A nanobody against a putative CheA histidine kinase

An aspartate on a helix of the target sits in the midst of the binding site, with other acidic side chains and a leucine nearby. The target is a putative bacterial CheA signal transduction histidine kinase, possibly just one domain of it. Every structure and binding effect described here is predicted by computation, and none is measured.

Target: MGARSDLDSTFDYEIVDEFLEHYSMMVDSMDIMIIDLSKPNMYEQSIDELFRVFHNIKSASSYLKISQMAKLAAFVEDALENIRTNHSSANEETINWLLEISDMFNAWKNDLTLDKELSRIKFSLLKLPDLENN

Starting nanobody: QVQLVESGGGLVQAEGSLRLSCLVSGDIFSEAALGWYRQAPGKQREFVARINSEGRIIYADSVRGRFTISKDNSKKTLYLQMGSLQPEDTAVYYCRLSGDDVYWGQGTQVTVSS

Folding the sequences together gives this model.
């Protein structure tokens, strides 16, 4: 049984549809925000937008009991909070780590759209790069 | 050992085209995320394009619609087809491979004259 079918069996169809629509929009916008973190004039806006994206994903996926999505979103949210307080730009390793994070959330978008089992989190995503170097 | 060798750079007139290649030695090519970056004189290195192991592609806004990233797993080669080139595309272009470790090529110069 696929992930979409599991959600539909537990939650109102309209709630699941609204989640998937908003999730897809948030995931589709990640890459531009991530790339803009390397630009000093875009950094503050982009880090704040990314924080909100992962906060919203964490909240929604927690409500729908999509636990691995909620856990990864929380992990990324915590990392972004740490970065947000300390820097005027993100280093290349942070940018590339976030692009790998985006790959994971895009894989889950495709899994939900195609009613597949959710892909497992890549272990490497749980190893933070050096977020403090510029 | 993993080595990345870029080629295909050179001098081209505005509105011209070039194809960059990055040959990768080693077995990790098909499992890695691959990308192109560029650095113009006096500027920080900037992202150009990325293709992951599953074929998902991301472009910088400044090159979308003009550049095409692709790869050939059998040849272990990453490509960047650059069209509609403008003087602001002048830079050293670097190939990047990300697996367990990160590898960079030495770069290839692209110069676009008006």
């Amino acid at each position: 049984m696929g992930a979409r079918s599991d959600l539909d069996s537990t939650f109102d169809y309209e709630i699941v549809d609204e989640f998937l629509e908003h999730y897809s929009m948030m995931v589709d916008s990640m890459d531009i925000m991530i790339i803009d973190l390397s630009k000093p004039n875009m950094y503050e806006q982009s880090i704040d937008e990314l924080f909100r994206v992962f906060h919203n994903i964490k909240s929604a996926s927690s409500y729908l009991k999509i636990s691995q999505m909620a856990k990864l979103a929380a992990f990324v949210e915590d990392a972004l909070e740490n970065i947000r307080t300390n820097h005027s730009s993100a280093n290349e390793e942070t940018i590339n780590w976030l692009l790998e994070i985006s790959d994971m959330f895009n894989a889950w978008k495709n899994d939900l759209t195609l009613d597949k089992e959710l892909s497992r989190i890549k272990f490497s995503l749980l190893k933070l790069p050096d977020l403090e170097n510029n | 050992q993993v080595q990345l060798v870029e080629s295909g750079g050179g001098l081209v007139q505005a509105e011209g085209s070039l194809r960059l290649s990055c040959l990768v030695s080693g077995d990790i090519f098909s499992e890695a995320a691959l990308g192109w970056y560029r650095q113009a004189p006096g500027k920080q290195r900037e992202f150009v394009a990325r293709i992951n192991s599953e074929g998902r592609i991301i472009y910088a806004d400044s090159v979308r619609g003009r550049f095409t990233i692709s790869k050939d797993n059998s040849k272990k080669t990453l490509y960047l087809q650059m069209g509609s080139l403008q003087p602001e595309d002048t830079a050293v272009y670097y190939c990047r491979l990300s697996g367990d470790d990160v590898y960079w090529g030495q770069g290839t110069q692209v110069t676009v004259s008006s």

Numbering runs sequentially along each chain. That aspartate is target D103, met by R50, N52 and R56 of the binder's CDR2. Each variant is built on the baseline, the best design so far, and compared with it.

Q: In the binder's CDR3, R96 rests against target N96, S98 hydrogen-bonds to target E100, and D101 has no steady contact. R96Y, S98L and D101I: keep or toss, binding-wise?

A: Keep; predicted binding improves, making this the baseline. Y96 only grazes target N96, L98 lies against E100, and I101 stays clear. Framework Y37 gains contact with target E92. Added nonpolar contact may help, but no mutation can be credited individually.

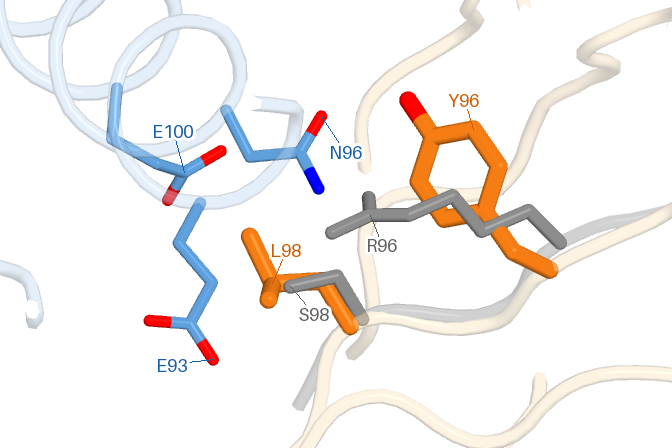
S98L and R96Y near target E93, N96 and E100, with old side chains gray, new ones orange and target residues blue. Each close-up shows one of several predicted models, with close polar atoms joined by dashes; the text goes by what most predictions agree on, which may be fewer bonds.

Q: Binder R56 forms salt bridges with target D31 and D103, hydrogen-bonds to target S102 and touches N106. Y96 grazes target N96, and L98 meets E100. Do R56K, Y96R and L98S leave binding better or worse?

A: Far worse, by prediction, with no reliable bound arrangement. Two of the mutations restore starting residues, which casts suspicion on R56K without isolating it.

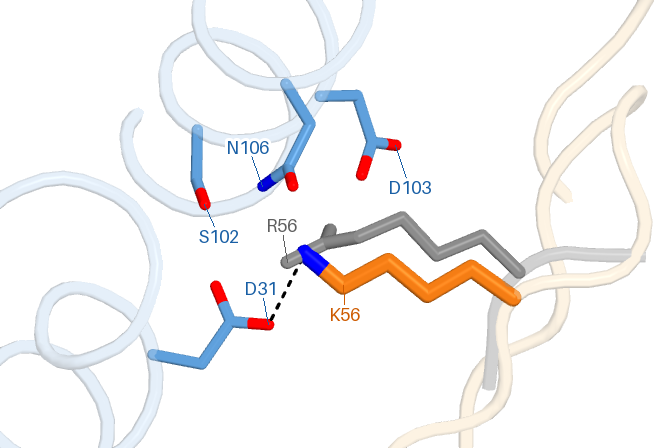
R56K with target D31, S102, D103 and N106.

Q: Binder Y96 and V102 brush target N96, while L98 lies against E100. Following Y96N, L98A and V102S, how does the binder compare?

A: It is predicted to bind better and becomes the baseline. Binder N96 hydrogen-bonds to target N96, A98 nestles against that same residue, and binder S102 skims it and E93. R50 loses a salt bridge to E100. Smaller side chains may suit this polar patch, though their contributions cannot be separated.

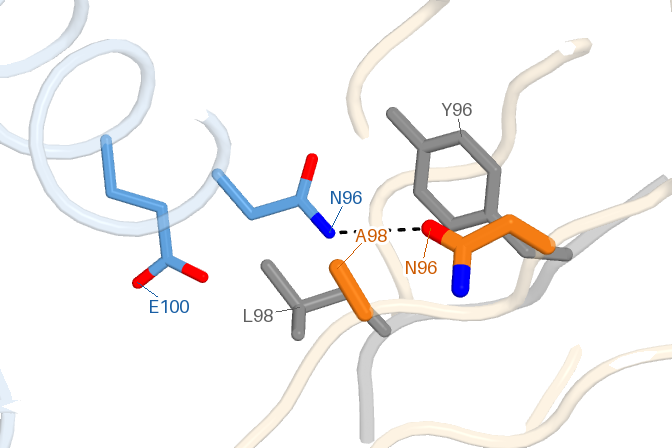
L98A and Y96N beside target N96 and E100.

Q: Binder R56 bridges target D31 and D103, I58 leans on D31, and binder N96 hydrogen-bonds to target N96. R56K, I58K and N96K: keep or toss?

A: Toss; predicted binding worsens greatly, and no dependable complex emerges. Positive charge alone is apparently not enough for this acidic surface.

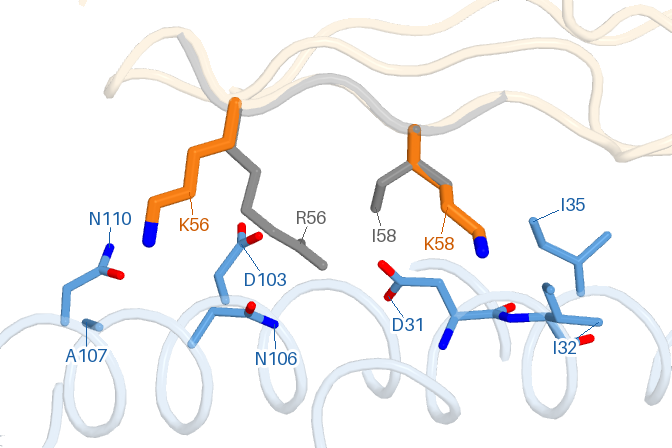
R56K and I58K laid onto the earlier pose, near target D31, I35, D103 and N106.

Q: Binder S102 only skims target E93 and N96. Tell me whether S102G leaves binding better or worse.

A: Neither; predicted binding looks about equal, and the baseline keeps serine. Glycine makes no steady contact, while binder D100 gains a salt bridge to target K127. The serine seems to contribute little in this setting.

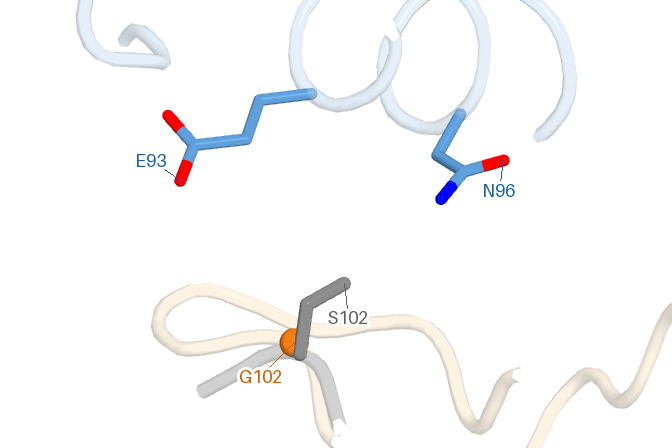
S102G near target E93 and N96.

Q: Binder R56 reaches target D31, S102, D103 and N106. Following R56K alone, how does the binder compare?

A: It is predicted to bind far worse. Lysine keeps the salt bridges to D31 and D103 but loses target S102 and N106. Binder F47 also leaves L99, although R50 regains E100. Arginine's broad, flat guanidinium group probably serves more partners at once than lysine's single amino group can.

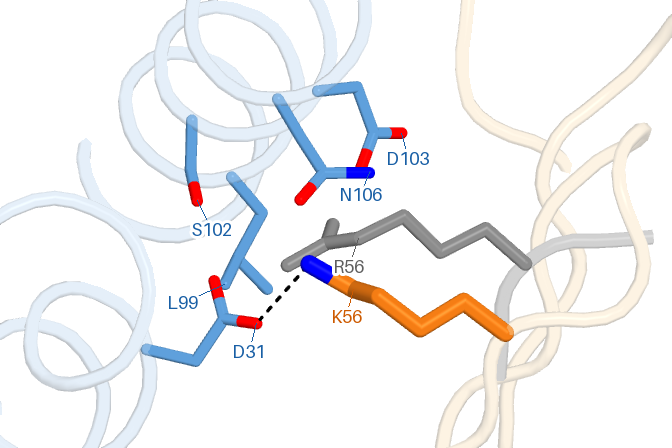
R56K among target D31, L99, S102, D103 and N106.

Q: Binder N52 hydrogen-bonds to target D103, Y59 brushes I35, and A98 sits against target N96. N52D, Y59L and A98N: keep or toss?

A: Toss; predicted binding drops sharply, leaving the placement uncertain. N52D would put a negative charge beside D103 in place of a hydrogen-bond donor, a plausible cause among the three mutations.

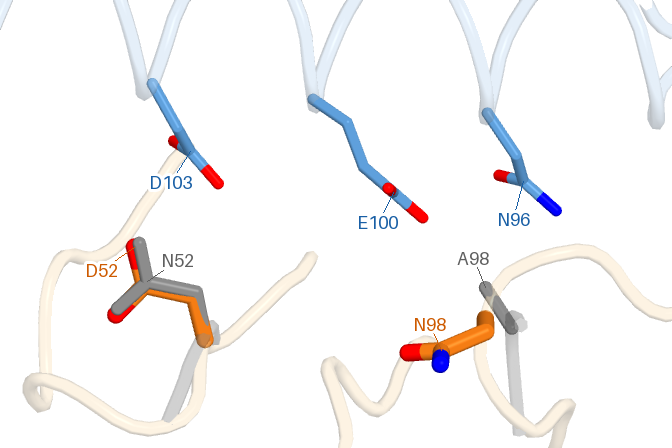
A98N and N52D laid onto the earlier pose, with target N96, E100 and D103.

Q: Binder N52 and R56 both engage target D103, and binder S102 skims E93 and target N96. Do N52H, R56L and S102R leave binding better or worse?

A: Much worse in the prediction, with no trustworthy docking. Leucine cannot replace the salt bridges of R56, which may be explanation enough, whatever the other mutations do.

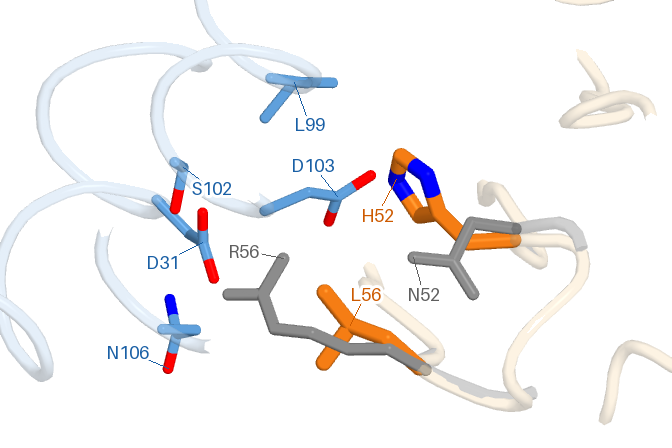
R56L and N52H laid onto the earlier pose, with target D31, L99, S102, D103 and N106.

Q: Binder N52 bonds to target D103, while Y59 lightly touches I35 and binder S102 skims E93 and target N96. Following N52L, Y59W and S102G, how does the binder compare?

A: It is expected to bind far worse, and no convincing complex forms. S102G was harmless alone, so the likelier causes are leucine's inability to hydrogen-bond to D103 or the bulk of W59.

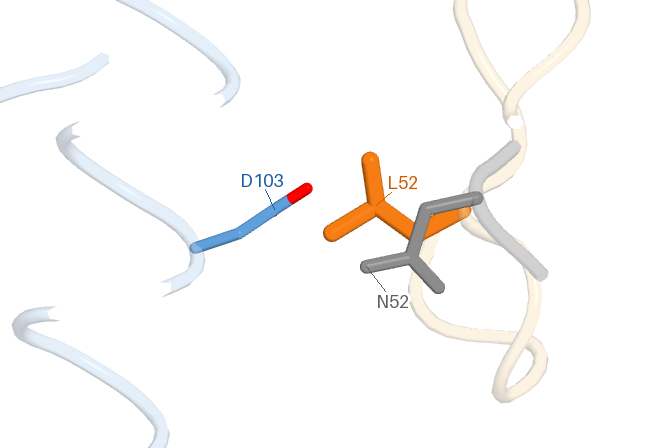
N52L laid onto the earlier pose, beside target D103.

Q: Binder N52 bonds to target D103, Y59 brushes I35, and G99 grazes E100. N52E, Y59F and G99D: keep or toss?

A: Toss; predicted binding is far weaker, with no settled arrangement. Both new carboxylates would face acidic target residues, so repulsion is a reasonable guess.

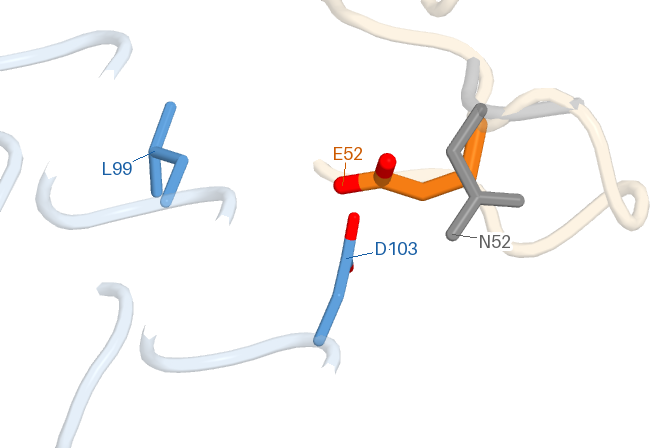
N52E laid onto the earlier pose, near target L99 and D103.

Q: Binder N96 hydrogen-bonds to target N96. Tell me whether N96Y leaves binding better or worse.

A: Better, by prediction, and this is the new baseline. The ring settles against target N96, which gains contact with Y37 and loses A98. Salt bridges form from binder R50 to E100 and from D100 to K127, and binder S102 now hydrogen-bonds to E93 and target N96. Tyrosine only grazed the target alongside L98 and V102, so the smaller neighbors may let it seat properly.

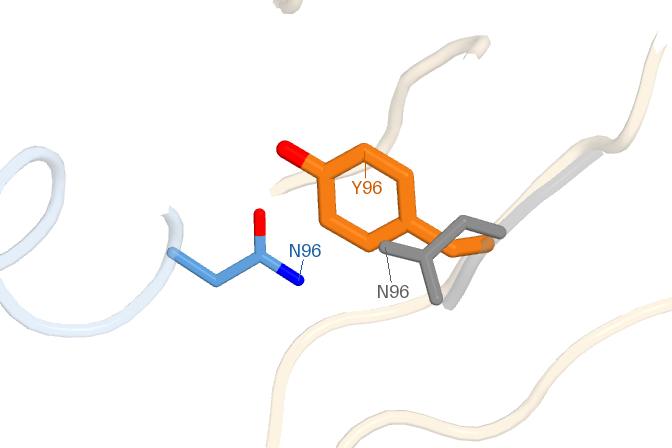
N96Y against target N96.

Q: Binder R50 lies across target L99 and forms salt bridges with E100 and D103. Following R50I, how does the binder compare?

A: It is predicted to bind far worse and cannot be placed reliably. Isoleucine could offer L99 a nonpolar surface, but it has nothing for the acids, suggesting that arginine's charge and reach matter here.

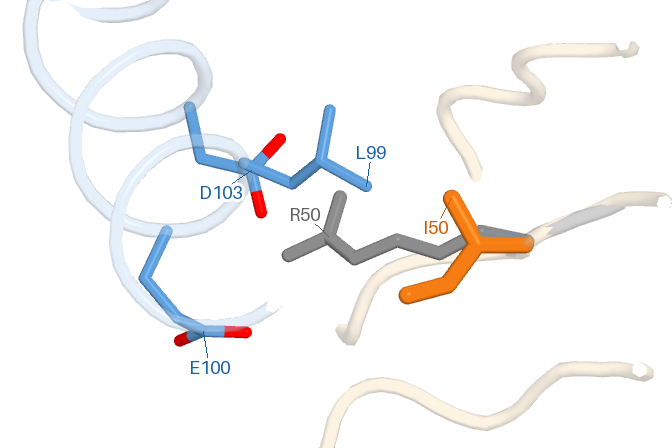
R50I laid onto the earlier pose, with target L99, E100 and D103.

Q: Binder Y96 rests against target N96. Y96R: keep or toss?

A: Toss; predicted binding worsens greatly. Arginine still touches target N96, and binder R45 gains a salt bridge to E92. However, Y37 loses its packing with E92 and N96, and F47 leaves L99. The rigid ring may support these framework contacts better than a flexible, charged chain does.

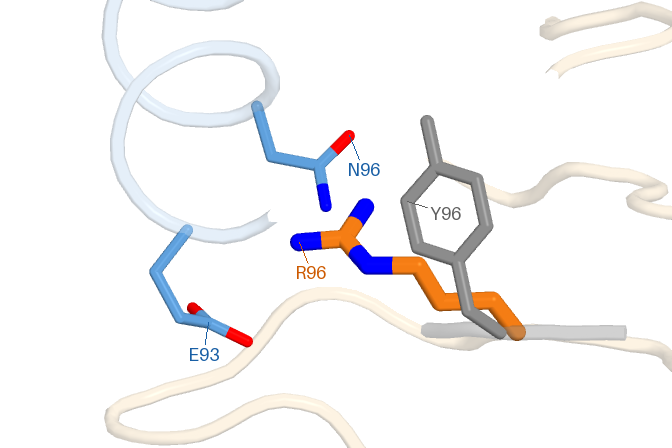
Y96R near target E93 and N96.

Q: Binder S102 hydrogen-bonds to target E93 and N96, with a backbone bond to E93 as well. Does S102H leave binding better or worse?

A: Worse, the prediction says, though not drastically. Histidine bonds to E93 and presses against both residues, and Y96 gains a hydrogen bond to target N96. Yet the salt bridges from R50 to E100 and from D100 to K127 disappear. The larger side chain may nudge the binder out of position.

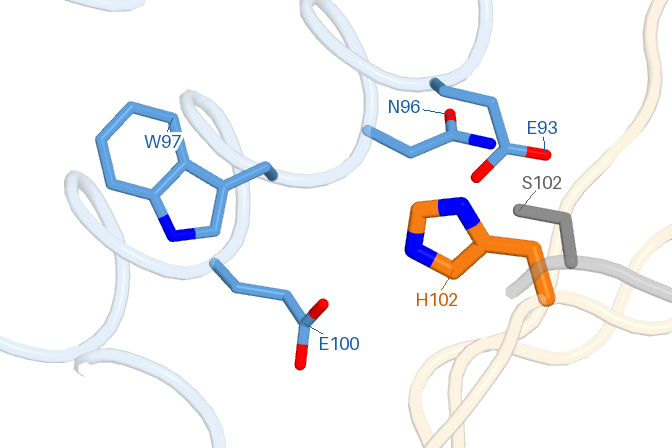
S102H with target E93, N96, W97 and E100.

Q: Binder A33 in CDR1 grazes target E100, Y96 rests on target N96, and binder S102 bonds to E93 and N96. Following A33P, Y96A and S102N, how does the binder compare?

A: It is predicted to bind far worse. None of the new residues holds a steady contact, and Y37 and R45 lose packing around target E92 and N96. Removing the ring may loosen this end of the interface, but the other mutations could share the blame.

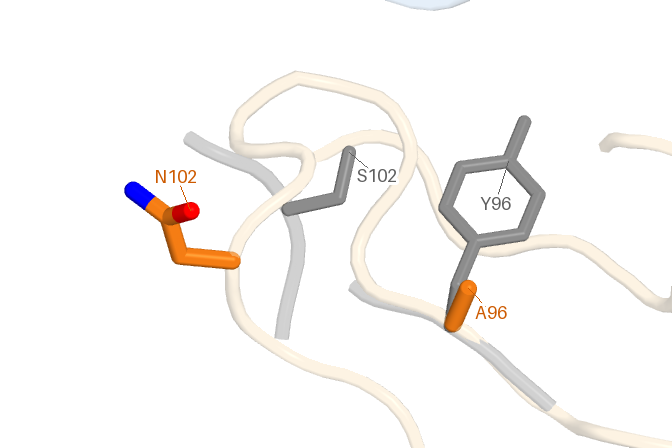
S102N and Y96A, with the old binder laid onto the new pose and no target residue close enough to draw.

Q: Binder R50 bridges target E100 and D103, Y96 rests on target N96, and binder S102 bonds to E93 and N96. R50H, Y96E and S102Q: keep or toss?

A: Toss; predicted binding falls steeply. H50 touches L99 and hydrogen-bonds to D103, E96 bonds to target N96, and Q102 meets E93. But Y37 leaves N96, binder D100 leaves K127, and binder D61 approaches the like-charged target D36. The new hydrogen bonds probably cannot repay the lost salt bridges and ring packing.

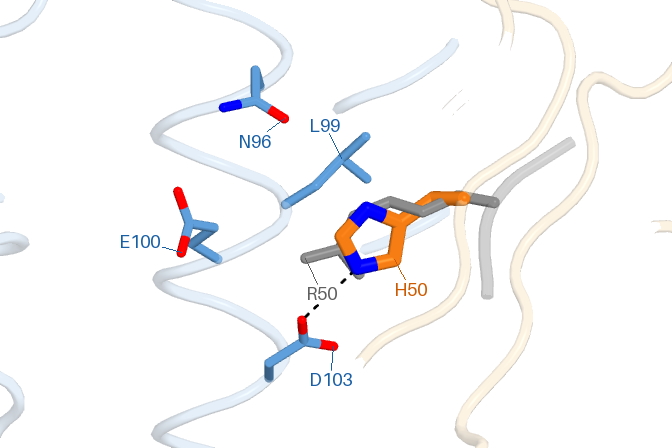
R50H with target N96, L99, E100 and D103.

Q: Binder A33 grazes target E100, R50 bridges E100 and D103, and Y96 rests on target N96. Tell me whether A33R, R50Y and Y96Q leave binding better or worse.

A: Far worse, as modelled. R33 takes over the E100 salt bridge and bonds to the backbone of target N96, while Y50 touches L99 and hydrogen-bonds to D103. Q96 only brushes the target, and Y37 and R45 lose packing. Relocating the arginine apparently fails to offset the combined losses.

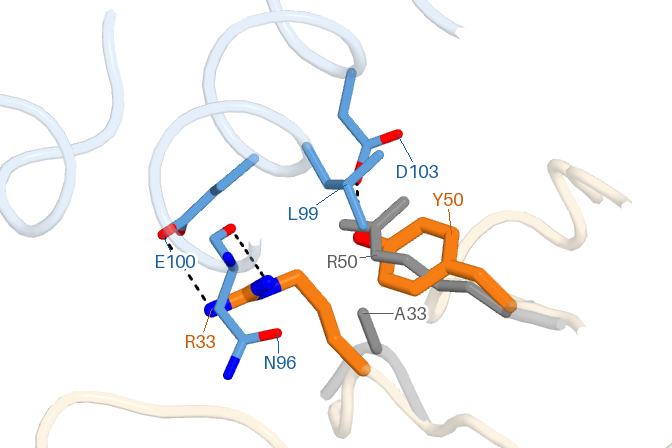
R50Y and A33R with target N96, L99, E100 and D103.

Q: Binder R50 and R56 pair with target D31, E100 and D103 between them, and Y96 rests on target N96. Following R50F, R56N and Y96S, how does the binder compare?

A: It is predicted to bind far worse, with no credible complex. Losing both arginines likely leaves the acidic cluster without charged partners.

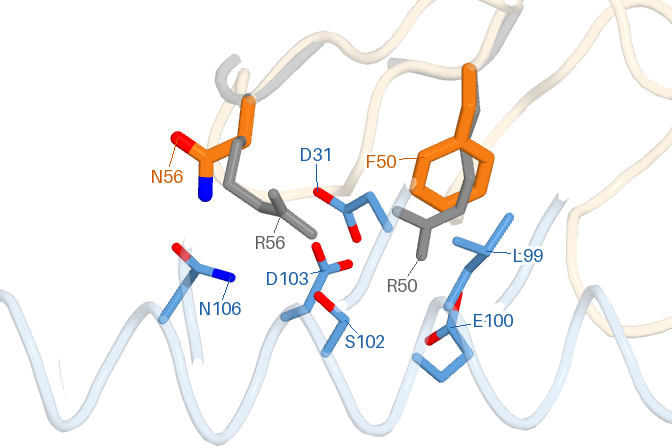
R56N and R50F laid onto the earlier pose, with target D31, L99, E100, S102, D103 and N106.

The best design is the baseline produced by N96Y. It differs from the start by R96Y, S98A, D101I and V102S, has a confidently modelled interface, and is predicted to bind far better.

Final nanobody: QVQLVESGGGLVQAEGSLRLSCLVSGDIFSEAALGWYRQAPGKQREFVARINSEGRIIYADSVRGRFTISKDNSKKTLYLQMGSLQPEDTAVYYCYLAGDISYWGQGTQVTVSS

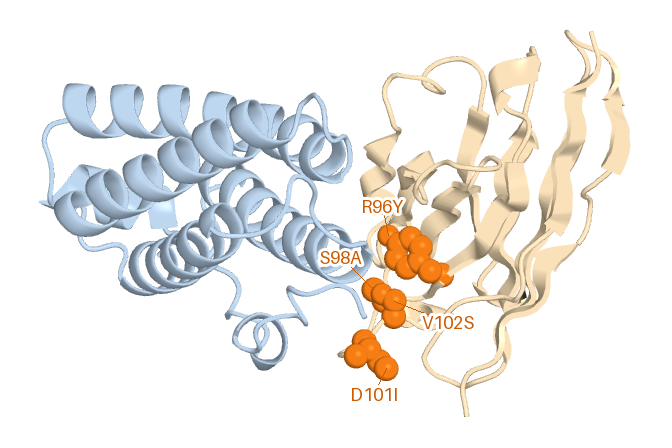
The whole final complex, with the target pale blue, the binder pale orange and side chains that differ from the start as orange spheres.

The predictions favor arginine at binder positions 50 and 56, facing target D31, E100 and D103. Even lysine falls short at 56. Asparagine at 52 offers D103 a hydrogen bond and seems worth keeping, though it was only ever changed alongside other residues.

In CDR3, they favor tyrosine at 96 against target N96, with small neighbors: alanine at 98 and serine at 102. Binder D100 pairs with target K127, while I101 has no demonstrated role. Framework Y37, R45 and W104 cover target E92, and F47 covers I35 and L99, although none of these was varied.

The predictions argue against replacing either CDR2 arginine, putting arginine at 96 or enlarging 102 to histidine, and, less certainly, against adding acids opposite target E100 and D103.